Biochemist: What are we starting from?

The target is a DUF3102 domain-containing protein from Bacillus: MNNELVKLSNDINVITTEINAYQRVAGEAIFEIGRRLKYVKETDLVHGEWSKWCESEIGMTRQHVHRFIKVFEELGTTDVTPRLQIGVKALYEIATMPEEQRDKSHTIPSTGETKTVDEMTVRELREVKKALRQANEDKQILG

The starting design is an 85-residue minibinder: SYLEYVRLGQRLHERSKEVGPELPLQAILVYLAFNDGDDDDPEPERLAAFARKKYEEAGDAEALRLFDEFVAAGRRMIAEKKRRQ

Backbone model:
């Protein structure tokens, strides 16, 4: 097999397609990793050695594992949509938004831009989530 | 650049499939960690150190070389994010 012919093209459109394909593989892996981590935790396959197993055998801290599990729980069981270019932290921020807000566009307080959650950075997601909590708290006080 | 990072991640992942059954997972986890990472996050470097031991144990010099190039690209990507604030 000829690696230089298969590996890389000088055509930017082909390279872009190849990059997006790998990002999709990585994105789908997020949900499958979370699913397996949840299974091991819930069934206690490691006999109470959960944190030790995560760090010693798979190299993940408890916080890191928690993000994967939460993403799977909130986004993986009802709509397994690979969200290309979004990292686990960004997906976690989406997963912890109120469900009704996940499919809406939001205005980023610091820039005034309006974006869907798939277009936001982690910082922008956190800004929007803070604004949503503040608006809800204000509504309850006034209500 | 981001393109360099993704290209190296893809190459590492494909090589890892040929080298050992646990290496593709490690490549993906490190890829995701640097993709998420910023200057304050210790996770990318911690995961990279763990994964590197797996690549050393596998004994494939090319995969280890690719892994190191990939991690270097991830570090550059994080440094670029910091400069853009």
């Amino acid at each position: 097999m000829n690696n230089e012919l298969v590996k890389l093209s000088n055509d930017i459109n082909v390279i872009t397609t190849e990059i997006n394909a790998y990002q999709r593989v990585a994105g789908e892996a997020i949900f499958e990793i979370g699913r397996r981590l949840k299974y091991v935790k819930e069934t206690d396959l490691v006999h109470g050695e959960w944190s030790k197993w995560c760090e010693s055998e798979i190299g993940m801290t408890r916080q890191h594992v928690h993000r994967f599990i939460k993403v799977f729980e909130e986004l993986g069981t009802t709509d397994v949509t690979p969200r290309l270019q979004i990292g686990v932290k960004a997906l976690y921020e989406i997963a912890t938004m109120p469900e009704e807000q996940r499919d809406k566009s939001h205005t980023i307080p610091s820039t005034g831009e309006t974006k869907t959650v798939d277009e936001m950075t982690v910082r922008e997601l956190r800004e929007v989530k803070k604004a949503l909590r503040q608006a809800n708290e204000d509504k309850q006080i006034l209500g | 650049s981001y393109l360099e990072y993704v290209r190296l991640g893809q190459r590492l992942h494909e090589r890892s499939k040929e080298v050992g059954p646990e290496l593709p997972l490690q490549a993906i986890l490190v890829y995701l960690a640097f993709n998420d990472g910023d200057d304050d996050d210790p996770e990318p470097e911690r995961l990279a150190a763990f994964a590197r031991k797996k690549y050393e144990e596998a004994g494939d010099a090319e995969a280890l070389r690719l892994f190191d190039e990939f991690v270097a690209a991830g570090r550059r990507m994080i440094a670029e994010k910091k400069r853009r604030q």

Structural biologist: Binder helix 1 lies along target I19, Y22 and Q23. Helix 2 meets a hydrophobic patch including target I30, F68 and V88, while helix 3 covers the target's S56 to H64 stretch. All structures and binding effects here are computed, and none has been tested experimentally.

Biochemist: What does F to Y at position 50 do?

Structural biologist: It is strongly disfavored by the calculation. F50, in helix 3, rests against target S56 through G59, but the tyrosine variant cannot be placed reliably. There may be no room for the hydroxyl.

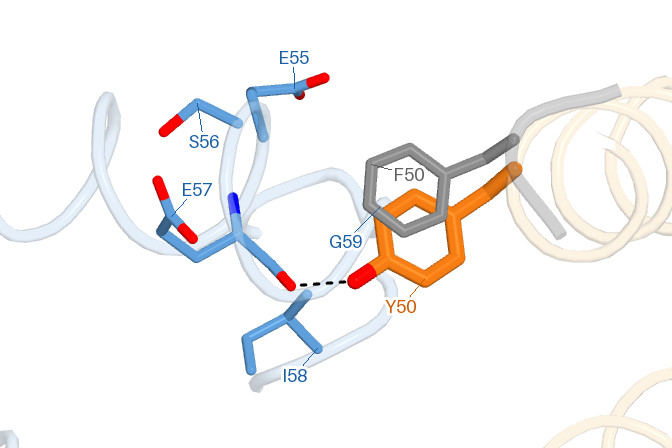
F to Y at position 50 beside target E55 through G59, with the old side chain gray, the new one orange and target residues blue. Only one of the repeated predictions is pictured each time, with dashes for its possible hydrogen bonds; the text counts only contacts that most of the models share.

Biochemist: And L to P at position 25?

Structural biologist: That is a poorer predicted binder. L25 contacts target I33, and with proline the binding mode becomes uncertain. Proline offers less hydrophobic reach and might distort helix 2.

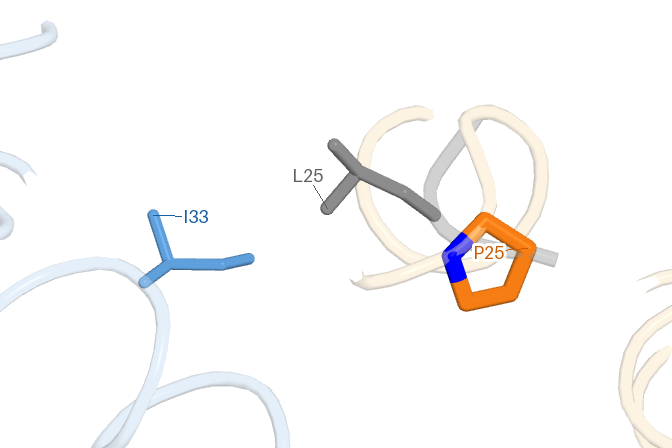
L to P at position 25, near target I33.

Biochemist: What about Q to A at position 10 with E to Q at position 18?

Structural biologist: The pair is predicted to be beneficial and enters the working design. In helix 1, alanine keeps glutamine's contact with target Y22, while binder position 18 has no stable contact either way. Binder R7 also gains target L8. A small nonpolar group may suit the tyrosine ring, but neither swap can be credited alone.

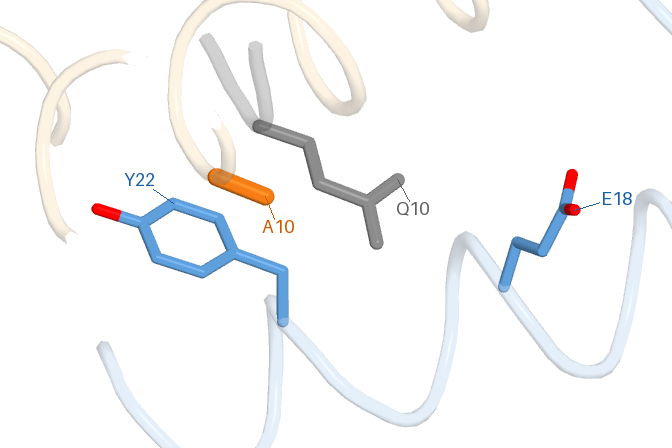
Q to A at position 10, with target E18 and Y22.

Biochemist: Suppose we combine L to T at position 3 and Y to Q at position 31?

Structural biologist: The calculation heavily disfavors that. L3 in helix 1 meets target I19, and Y31 in helix 2 lies against target Y22 and A26. The variant has no dependable pose. Both swaps remove nonpolar surface, and either could be responsible.

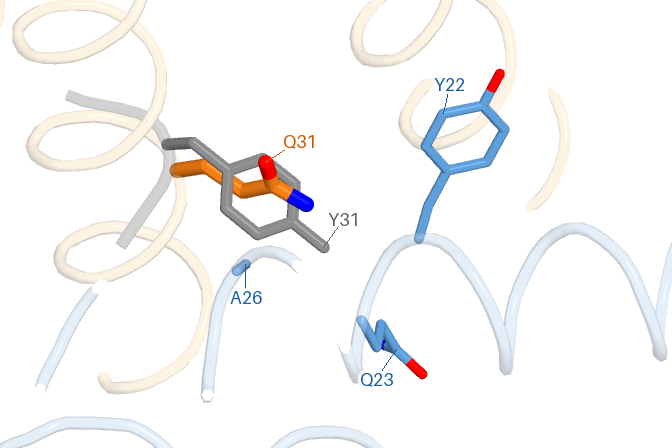
Y to Q at position 31, with target Y22, Q23 and A26.

Biochemist: How does Q to R at position 26 fare?

Structural biologist: It is predicted to destabilize the complex greatly. In the working design, Q26 hydrogen-bonds from helix 2 to the backbone of target I58. Arginine leaves the docking unresolved, perhaps because it is too long for that bond.

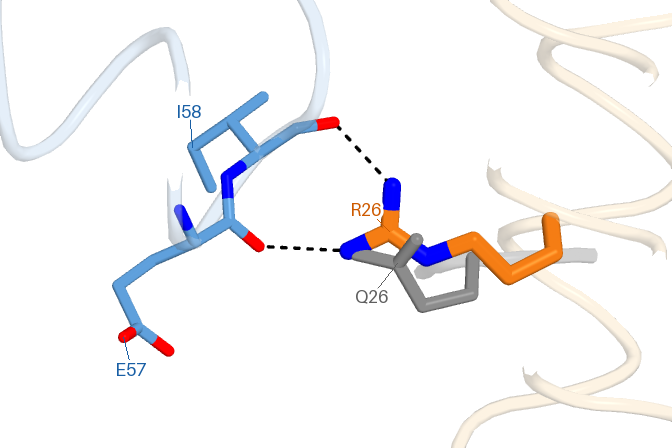
Q to R at position 26, beside target E57 and I58.

Biochemist: And N to K at position 35?

Structural biologist: This swap is predicted to stabilize the complex, so it stays. N35, in helix 2, only grazes target G87, whereas lysine hydrogen-bonds to the backbone of target Q85. Its longer reach probably brings that loop within range.

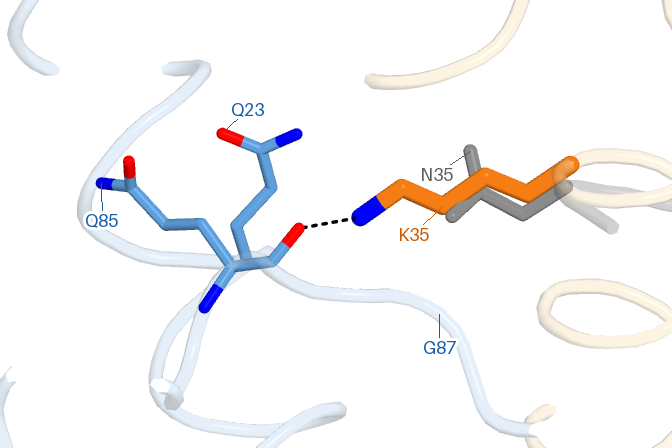
N to K at position 35, with target Q23, Q85 and G87.

Biochemist: What happens with Y to F at position 2 plus F to G at position 50?

Structural biologist: Together they are predicted to be very harmful. Without its hydroxyl, binder position 2 loses the hydrogen bond to target Q23 and merely brushes it and I19. Glycine gives up the packing on target S56 through G59, and binder L29 loses target F68. The blame cannot be divided.

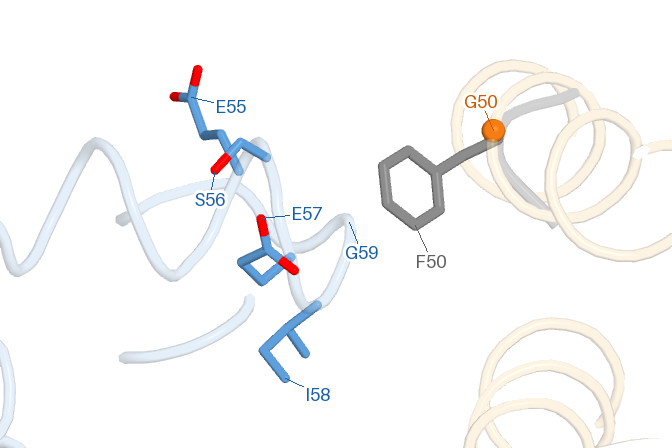
F to G at position 50, beside target E55 through G59.

Biochemist: What about D to L at position 36?

Structural biologist: It makes a far poorer predicted binder. D36, in helix 2, touches target G87 and K89 and hydrogen-bonds to the backbone of V88 and K89. Leucine's side chain cannot accept those bonds, which may explain why no convincing pose emerges.

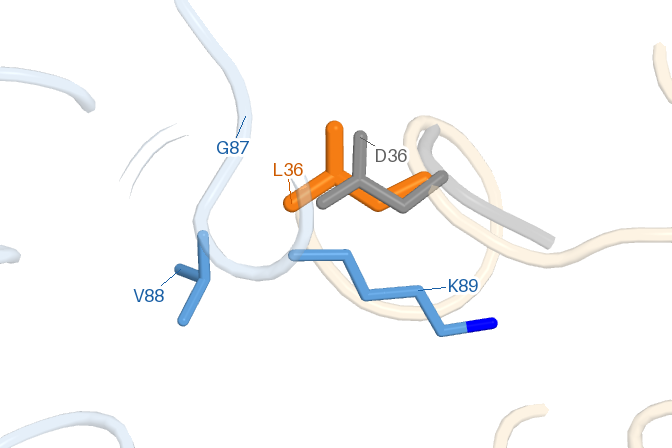
D to L at position 36, laid onto the earlier design's pose, with target G87, V88 and K89.

Biochemist: And H to A at position 13?

Structural biologist: The swap is predicted to be highly deleterious. H13 sits against target Y22 from helix 1, and the alanine variant's placement is unclear. A methyl group is probably too short to replace the ring.

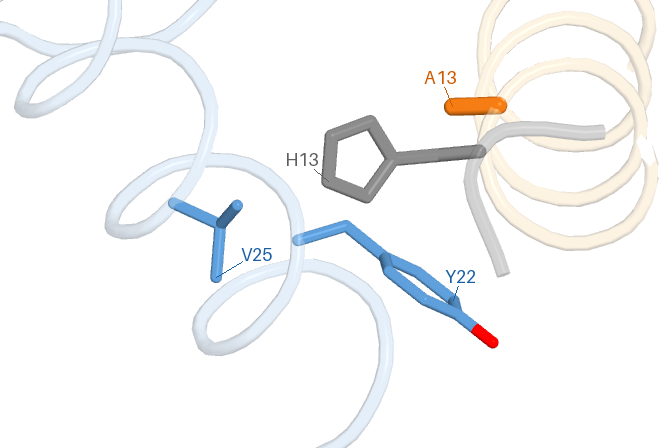
H to A at position 13, near target Y22 and V25.

Biochemist: How about G to F at position 9?

Structural biologist: It is sharply disfavored by the calculation. Glycine in helix 1 scarcely meets target Y22. Phenylalanine packs against Y22 and A26, but binder H13 and Y31 both lose Y22, and binder L29 loses target F68. The added ring seems to crowd out its neighbors.

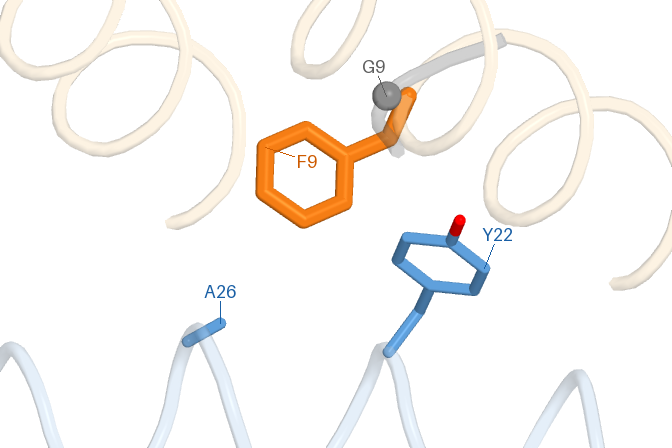
G to F at position 9, with target Y22 and A26.

Biochemist: What does K to G at position 35 do?

Structural biologist: A large destabilization of the complex is predicted. The bond to target Q85 disappears and glycine makes no lasting contact, although the backbone of binder G9 gains a hydrogen bond to target Y22. Reach again seems important, and glycine may also loosen the helix.

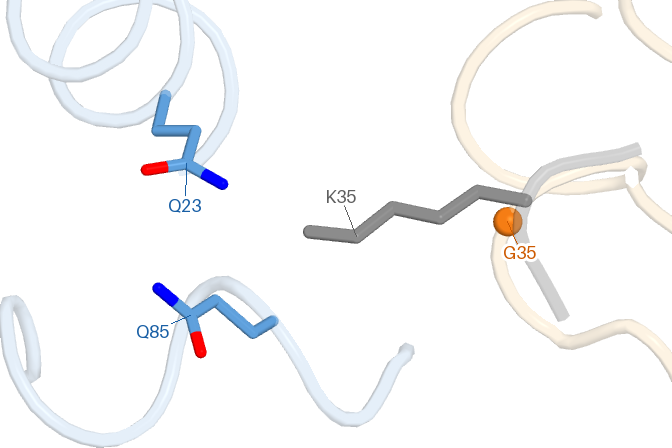
K to G at position 35, with target Q23 and Q85.

Biochemist: And L to E at position 47?

Structural biologist: It is predicted to be neutral, and the working design keeps leucine. This helix 3 position trades target G59 and H64 for M60. Binder E43 exchanges its hydrogen bond to target H64 for a salt bridge with K89, and binder K35 and R46 gain packing, while binder Q26 and L29 lose target I58 and F68. The gains and losses may cancel.

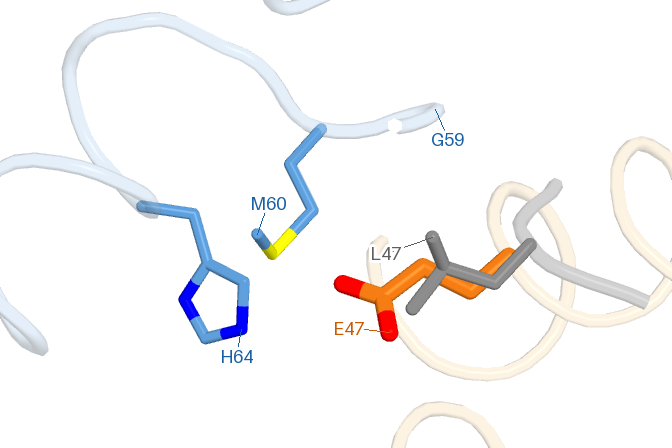
L to E at position 47, with target G59, M60 and H64.

Biochemist: What about Y to F at position 31?

Structural biologist: The calculation favors it, and it is carried forward. Both rings lie against target Y22 and A26, and binder E43 actually loses its bond to target H64, so the contacts do not explain the gain. Possibly this nonpolar spot is better off without a hydroxyl.

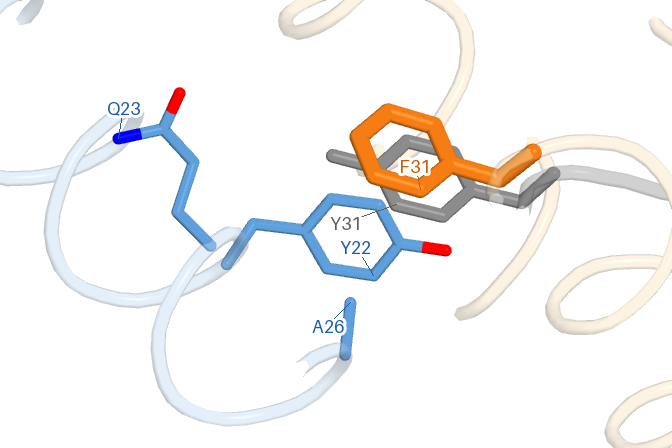
Y to F at position 31, with target Y22, Q23 and A26.

Biochemist: And F to R at position 50?

Structural biologist: That gives a much poorer predicted binder. Arginine hydrogen-bonds to the backbone of target E55 and S56, and binder E43 regains its bond to target H64. But position 50 stops packing on target E57 and I58, and binder L25 loses I58 too. Alongside the tyrosine and glycine variants, this suggests a site that fits a plain nonpolar ring.

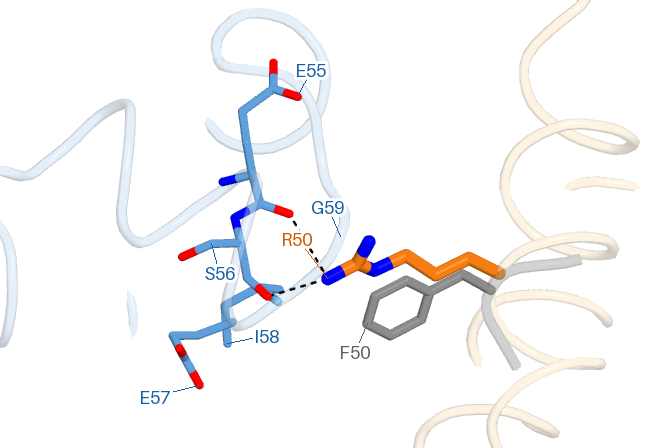
F to R at position 50, beside target E55 through G59.

Biochemist: How does R to L at position 7 fare?

Structural biologist: It is predicted to be helpful and joins the working design. This helix 1 position shifts from target L8 and I15 to target E18 and I19. Binder R11 gains a salt bridge with target E18, and binder D36 adds packing on target V88. Leucine plausibly suits I19 while leaving the acid accessible to R11.

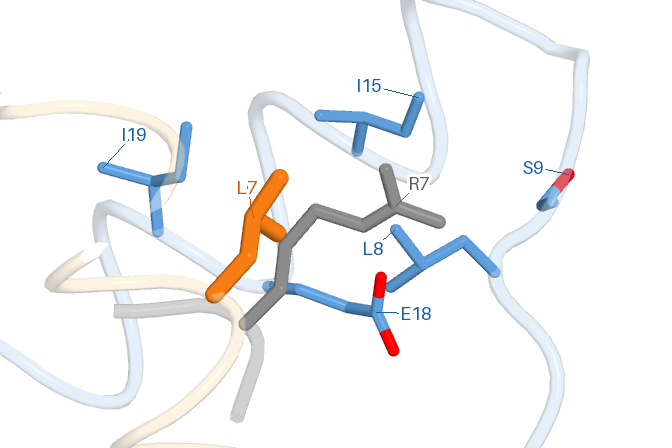
R to L at position 7, with target L8, S9, I15, E18 and I19.

Biochemist: And L to E at position 3 with E to S at position 69?

Structural biologist: The pair is predicted to be harmless but no improvement, so it is not kept. Glutamate still touches target I19, presumably through its nonpolar stem, and binder L8 picks up target V6. Binder position 69, in helix 4, makes no persistent contact before or after.

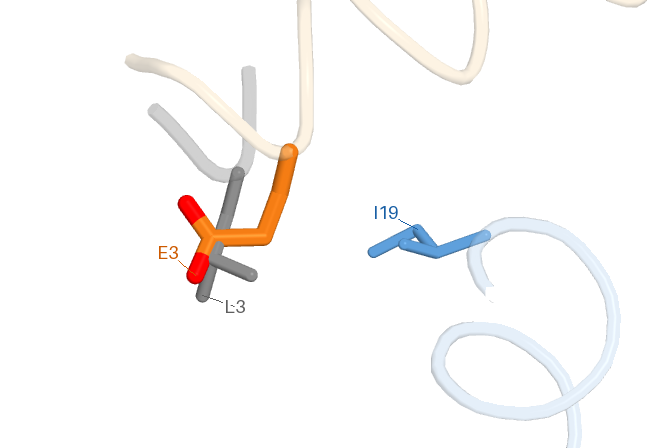
L to E at position 3, near target I19.

Biochemist: Which design comes out on top?

Structural biologist: The one carrying L7, A10, Q18, F31 and K35. It is a far better predicted binder than the start, with a confidently modeled interface.

Its sequence is: SYLEYVLLGARLHERSKQVGPELPLQAILVFLAFKDGDDDDPEPERLAAFARKKYEEAGDAEALRLFDEFVAAGRRMIAEKKRRQ

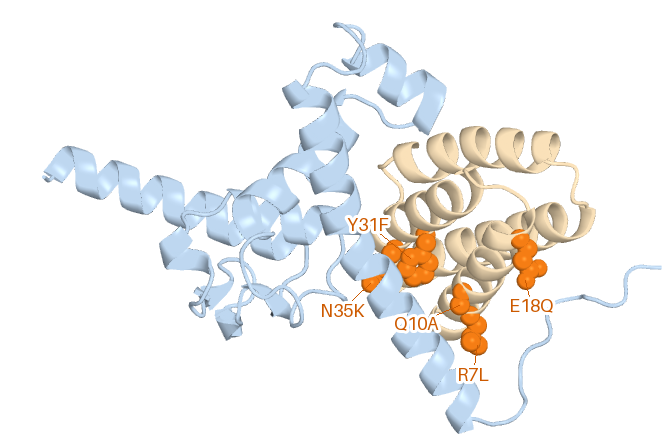
The whole final complex, with the target pale blue, the binder pale orange and side chains that differ from the start as orange spheres.

Biochemist: So what does this target want from a binder?

Structural biologist: The predictions favor a close fit around target Y22, with glycine at binder position 9, histidine at 13 and phenylalanine at 31. Alanine works at 10, though it appears only as part of a paired swap. They favor leucine at 7 against target I19, leucine at 25 against target I33, and phenylalanine at 50 over target S56 through G59. Binder L32 also covers the hydrophobic patch, but is never varied.

The favored polar residues grip the target's backbone: binder Q26 at I58, K35 at Q85, and D36 at V88 and K89. Binder positions 3 and 47 appear to tolerate glutamate. The calculations argue against bulk at 9, proline at 25, arginine at 26, stripping the side chain at 13 or 35, leucine at 36, and polar or charged replacements at 50, even one that adds hydrogen bonds.